Student: What is the target, and where does the binder sit?

Tutor: It is a GINS subunit domain-containing protein from Thermofilaceae. The nanobody is modelled against a site made mostly of strands, with neighbouring loops and helices.

Student: The target sequence is MLVPGLLDTLFYSDIEVPLIIEKEGKESIAGLDIKLKPGMKIKLPYTYALELISRKEARIDVEAFKASLNLKKLSWNESKSEALQPLEEGFYLKLMLYVSHLKYEASKGDAEREAELKSVRIAFSDLLSLRLKKIVALAVASAQAERDKMRNMTREEQLLYTQLCSLISSWSDSMKRLVGVV

The starting nanobody, numbered sequentially along its chain, is QVQLQESGGGTVQPGGSLKLSCSAAPEIASIAQLMGWFRQAPGQEREFVAGIRRSGGRTYYADSVKGRFTISRDNAMNAVYLQMNSVKAEDTAVYYCAATIVFIEDDFGNLSYYWGQGTQVTVSS

Folding the sequences together gives this model.
């Protein structure tokens, strides 16, 4: 089963990342010239955002997406519905970036960040379990991946759903052939 | 290499309607964070008309066209459309499709854009 890694920038290349600029300068980003000032808030596709971060010219604007990562609220909403609830585009990527930020702050002895990191781990596990059960149920109910069933899935969840549909269908067909009913 | 291609321009009577289309090359469409339309009348500076965000589909309009023009997109076709209704003589201009990968809230005129070649819209009796 294919799971995107932290360094799979191609899979996430188009996801918008909010940044705070740290260095003054002129940048040519994909052929577009942009004047940058410290403190400037911009949004860029993930690939280009990583380049600026790696050169220490920008940092992630964590506050820009922190409210959308209220995992306890998301888990509660997910638990109250039989259907998948919508998540923000790039949810898993943004959560990964947020967790990385918390780990860095906690490593410097920030007890509030450490407590928040523990809370995020628990709430994410709850949310993930709820969503996984629904995705598996959808995959079992369908002989093929259906686009309307993917509406509220993230791109990572759509990969899982599609692979599950294919795997379950293939296995079921094999069992039917084995017992002689096809 | 053509990155943005406009179509649908032409002559239209005052009060009439016209629909402009912009087709984006896949490499632009896949990463563009804002796509939209600018226009330029003879002797005038190019001005923002309408834009649509990739994320969430939020739309933006210049005051001069609000309520008369509607921007929309078709992600399957990598296309953006401008529906122009209740057109006026002052809407006569070359209309340019525009795309950018950099987004700054409420600063559309000062962003750097990829530009299309432009399509003429003429409002005349």
């Amino acid at each position: 089963m294919l799971v995107p890694g932290l360094l799979d920038t191609l899979f996430y290349s188009d996801i918008e990342v909010p940044l705070i600029i740290e260095k003054e300068g002129k940048e040519s980003i994909a052929g577009l010239d942009i004047k940058l000032k410290p403190g400037m808030k911009i949004k860029l596709p993930y690939t280009y955002a990583l380049e600026l971060i790696s050169r220490k010219e920008a940092r992630i604007d964590v506050e820009a997406f922190k409210a959308s990562l209220n995992l306890k609220k998301l888990s509660w909403n997910e638990s109250k519905s039989e259907a998948l609830q919508p998540l923000e585009e790039g949810f898993y990527l943004k959560l990964m970036l947020y967790v990385s930020h918390l780990k860095y702050e906690a490593s410097k002895g920030d007890a509030e960040r450490e407590a928040e990191l523990k809370s995020v781990r628990i709430a994410f596990s709850d949310l993930l379990s709820l969503r996984l059960k629904k995705i598996v149920a959808l995959a079992v109910a369908s002989a093929q991946a259906e686009r309307d069933k993917m509406r509220n899935m993230t791109r990572e969840e759509q990969l899982l759903y599609t692979q599950l549909c294919s795997l379950i269908s293939s296995w079921s067909d094999s069992m039917k052939r084995l017992v002689g009913v096809v | 290499q053509v990155q943005l291609q406009e179509s649908g321009g032409g002559t239209v009577q005052p009060g009439g309607s016209l629909k402009l289309s912009c087709s984006a090359a896949p490499e632009i469409a896949s990463i563009a964070q804002l796509m939209g339309w600018f226009r330029q009348a003879p002797g005038q500076e190019r001005e923002f008309v309408a834009g649509i965000r990739r994320s969430g589909g939020r739309t933006y309009y210049a005051d001069s066209v609000k309520g008369r023009f509607t921007i929309s997109r078709d992600n399957a076709m990598n296309a953006v459309y401008l529906q122009m209704n209740s057109v006026k003589a002052e809407d006569t201009a070359v209309y340019y499709c525009a795309a950018t990968i950099v987004f700054i809230e409420d600063d559309f005129g000062n962003l750097s854009y990829y530009w299309g070649q432009g399509t003429q819209v003429t409002v005349s009796s």

Tutor: All structures and outcomes here are computed, with each verdict resting on a predicted interface's score rather than an experiment.

Student: What does the first round, I101P/V102G in CDR3, do?

Tutor: I101 packs against the target's I29, P45 and Y48, and V102 against I34 and L44. The variant is far inferior by the score, with no reliable pose. Lost hydrophobic bulk or an altered backbone could be responsible, and the mutations cannot be separated.

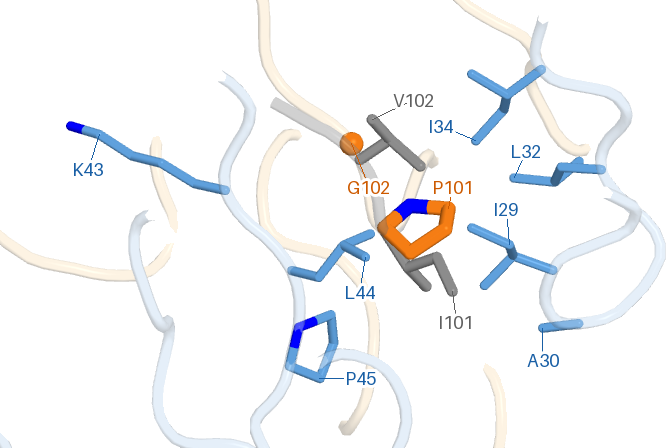
I101P/V102G overlaid on the parent pose near target I29, I34, L44 and P45, with old side chains gray, new ones orange and target residues blue. In every panel, a dashed line is a polar contact in that particular model; only those that persist from model to model count as bonds in the text.

Student: And G56N in CDR2?

Tutor: G56 has no lasting contact with the target. Computed binding is essentially unchanged. Asparagine makes none either, and the parent sequence stays.

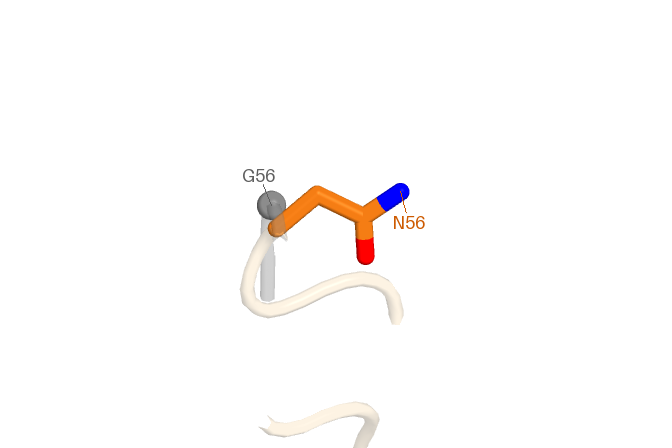
G56N, with no target residue near enough to draw.

Student: What about S55H/D106G?

Tutor: S55 in CDR2 only grazes the target's E89, while D106 in CDR3 has no steady partner. Computed binding goes up, and this becomes the parent sequence. H55 hydrogen-bonds to the backbone of target D14 and lies against E16 and E89, while G106 stays free. The histidine's reach may explain the gain, though neither mutation is tried alone.

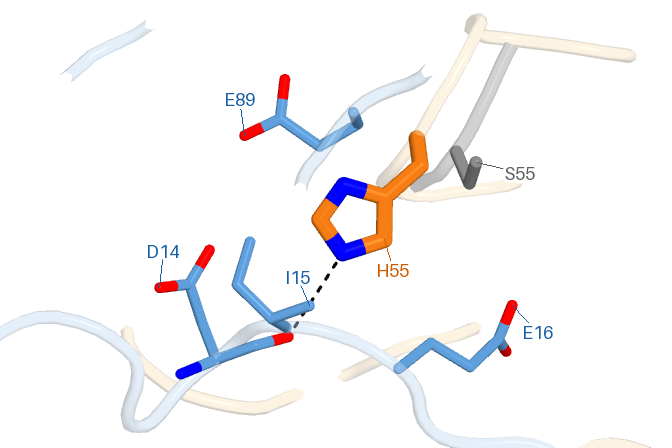
S55H beside target D14, E16 and E89.

Student: How does Q33L in CDR1 fare?

Tutor: Q33 hydrogen-bonds to the target's D14 backbone and rests on P45. The variant is a better predicted binder and is carried forward. L33 packs against E16, K43, L44 and P45, so broader nonpolar contact apparently outweighs the lost hydrogen bond.

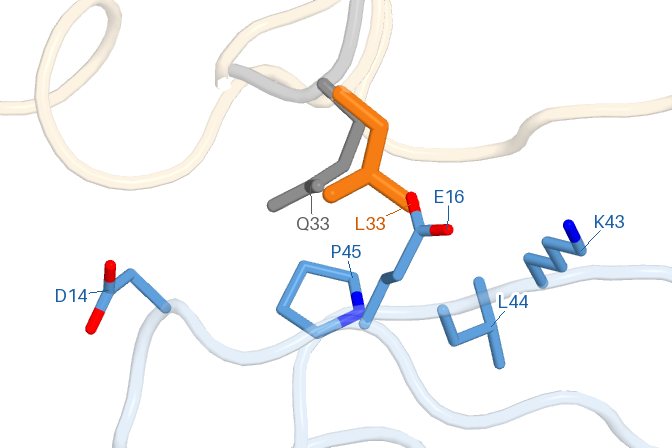
Q33L among target D14, E16, K43, L44 and P45.

Student: Next, R54L/S112T?

Tutor: R54 in CDR2 packs on target D14 and forms a salt bridge with it. S112 in CDR3 touches L32 and hydrogen-bonds to the D33 backbone. Computed binding goes down sharply, so the pair is dropped. T112 keeps serine's contacts and the binder's H55 gains a hydrogen bond to E89, but L54 loses hold of D14. The missing salt bridge is the likelier cause, though it is not isolated here.

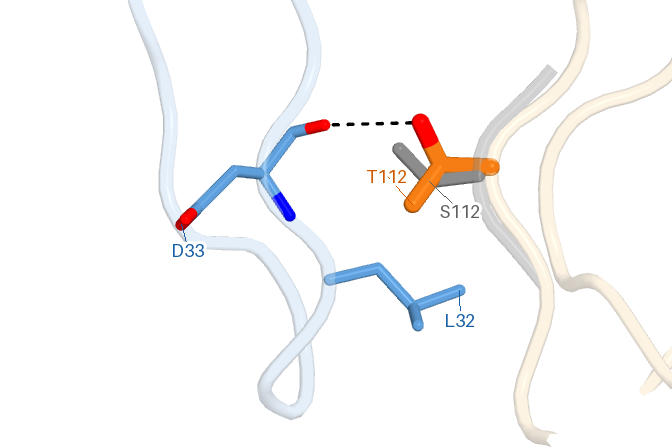
S112T beside target L32 and D33.

Student: What happens with F103Q in CDR3?

Tutor: F103 packs against the target's K43, and their backbones share a hydrogen bond. The variant is a much poorer predicted binder, with no dependable pose. Glutamine could make the same backbone bond, so the ring probably matters, perhaps by steadying the loop.

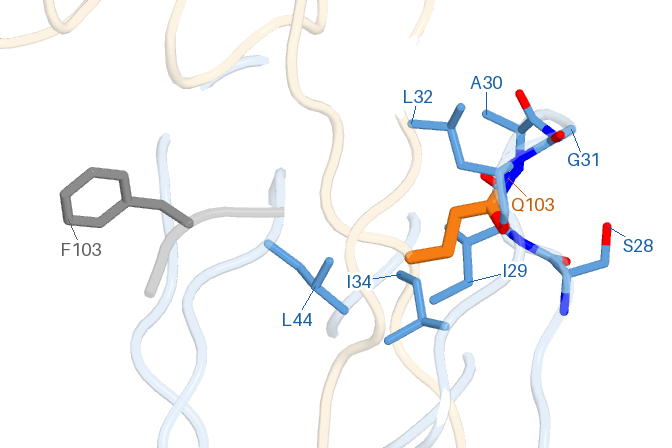
F103Q overlaid on the parent pose near target I29, L32, I34 and L44.

Student: And Y114K, also in CDR3?

Tutor: Y114 hydrogen-bonds to the backbone of target A30 and leans on L32. Lysine is inferior by the score, so tyrosine stays. K114 retains both contacts and adds G31, so contacts alone do not explain the drop. A flat ring may suit L32 better than a flexible, charged chain.

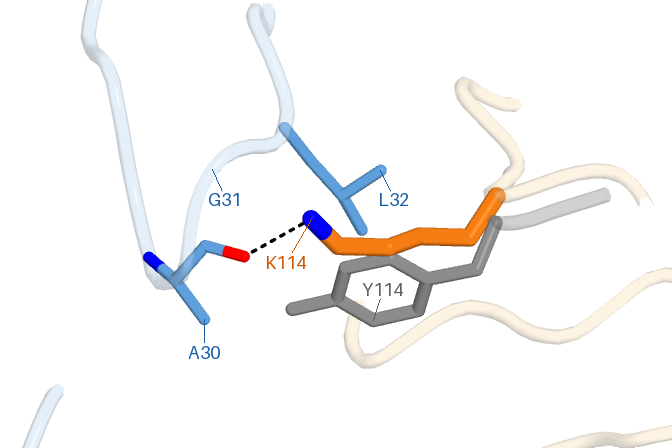
Y114K beside target A30, G31 and L32.

Student: What about G109E?

Tutor: G109 in CDR3 has no stable target contact. The score is about level, and the parent sequence stands. E109 also finds no partner, which probably explains why its charge matters little.

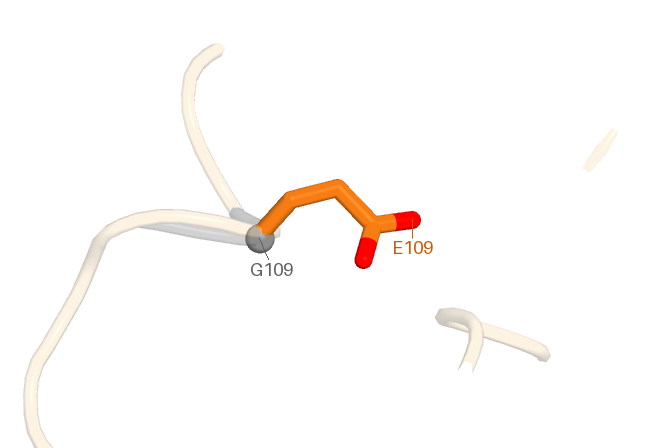
G109E, with no target residue within drawing range.

Student: What does R54Y do?

Tutor: It replaces the arginine that pairs with target D14. Computed binding goes down, and R54 stays. Y54 still packs on D14 but cannot form a salt bridge, suggesting that the positive charge counts.

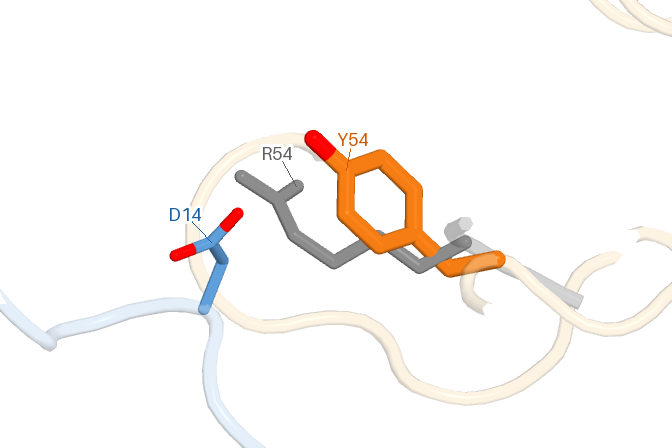
R54Y beside target D14.

Student: And V102I?

Tutor: In the parent sequence, V102 touches the target's I34, I42 and L44. Isoleucine is superior by the score and is kept. It holds I34 and L44, gives up I42 and reaches I29 and L32, while the binder's I101 releases I29. The extra carbon seems to fill this hydrophobic patch more fully.

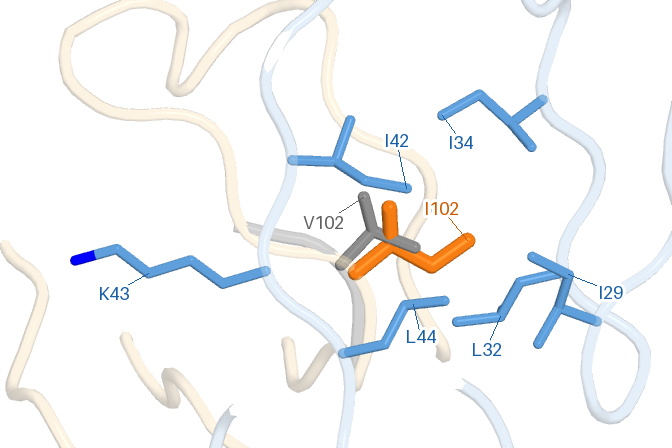
V102I among target I29, L32, I34, I42 and L44.

Student: How does Y114Q fare?

Tutor: This tyrosine meets the target's A30 backbone and L32. The variant is a poorer predicted binder and is set aside. Q114 loses the hydrogen bond and only brushes L32. Elsewhere, H55 stops packing on target D14, and target I29 shifts from I102 back to I101. As with lysine, the missing ring may be the cause.

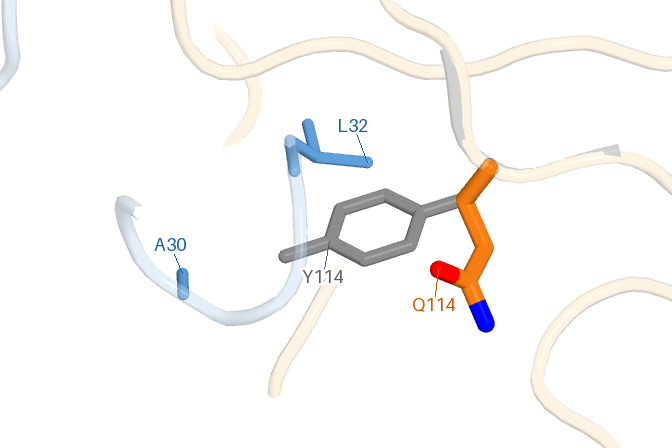
Y114Q beside target A30 and L32.

Student: What about I101F/I104D in CDR3?

Tutor: I101 now packs against target P45 and Y48, and I104 against I42. The pair is far inferior by the score and yields no trustworthy pose. A bulky ring might crowd its site, or a charge might sit badly against I42, but this round cannot distinguish them.

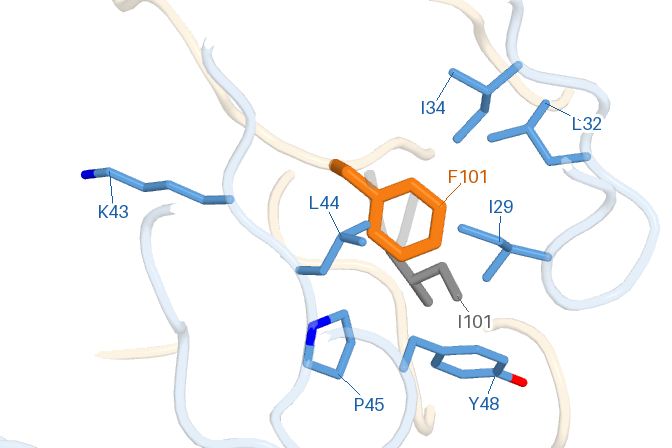
I101F near target I29, L44, P45 and Y48.

Student: And R54W?

Tutor: R54 still supplies the salt bridge to target D14. Computed binding goes down, leaving the parent sequence in place. W54 makes no steady contact. Every replacement tried here is uncharged, which points to the charge pair as what matters.

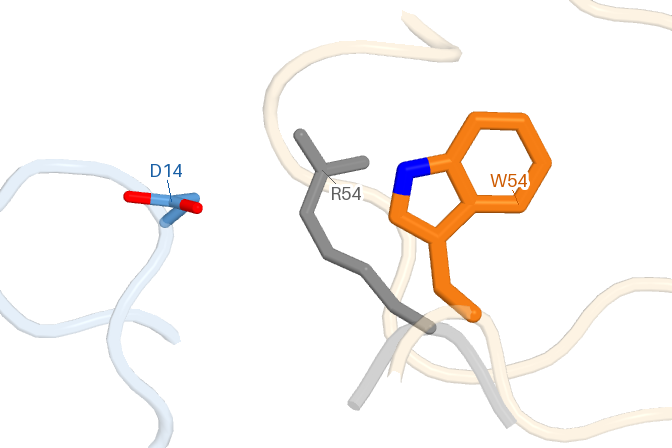
R54W near target D14.

Student: What does I102T do?

Tutor: I102 sits among the target's I29, L32, I34 and L44. Threonine gives a poorer predicted binder, so isoleucine stays. T102 touches I34, I42 and L44, as valine does, and leaves I29 to the binder's I101. A smaller, polar side chain probably suits this greasy patch less well.

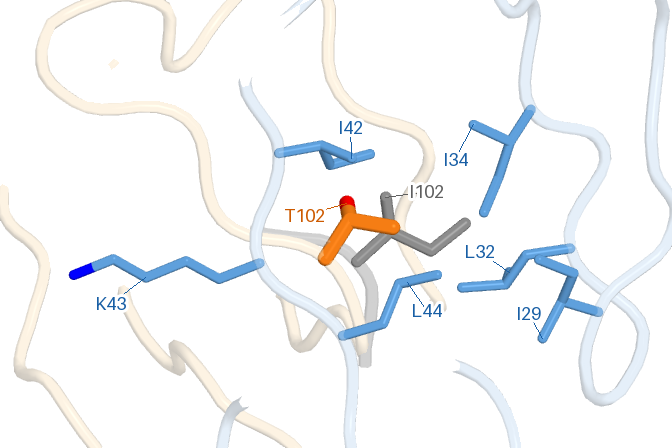
I102T among target I29, L32, I34, I42 and L44.

Student: And I101F alone?

Tutor: I101 rests on target P45 and Y48. Computed binding goes down steeply. F101 keeps P45 but trades Y48 for A30, and the binder's H55 stops packing on D14. The ring seems to fit badly, and it causes a large drop even without I104D.

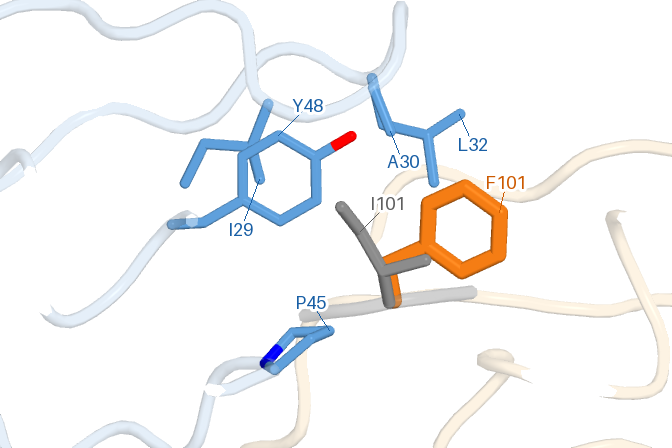
I101F beside target A30, P45 and Y48.

Student: Which design is best overall?

Tutor: The one carrying Q33L/S55H/V102I/D106G. It is a far better predicted binder than the start, with moderate confidence in its interface. Its sequence is QVQLQESGGGTVQPGGSLKLSCSAAPEIASIALLMGWFRQAPGQEREFVAGIRRHGGRTYYADSVKGRFTISRDNAMNAVYLQMNSVKAEDTAVYYCAATIIFIEGDFGNLSYYWGQGTQVTVSS

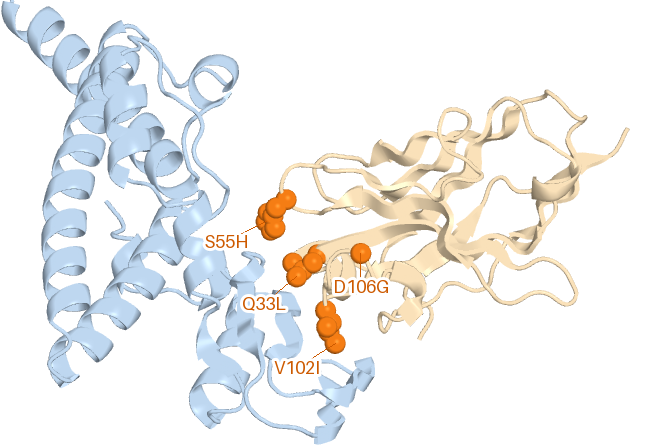
The final complex, with the target pale blue, the binder pale orange and side chains that differ from the start as orange spheres.

Student: So what does this target want from a binder?

Tutor: The predictions favor a hydrophobic CDR3 along the target's strands: I101 against P45 and Y48, I102 against I29, L32, I34 and L44, and F103 paired with K43. The binder's I104 covers I42, though it is never changed alone. They also favor nonpolar L33 near P45 and aromatic Y114 beside A30 and L32.

At the target's acidic patch, they favor positively charged R54 facing D14, and probably H55 alongside. The binder's R53 pairs with E16 but is untested.

They disfavor phenylalanine at 101, polar residues at 102 or 103, uncharged residues at 54 and loss of the ring at 114. The mutations tried at 56 and 109, which make no steady contact, leave computed binding about the same.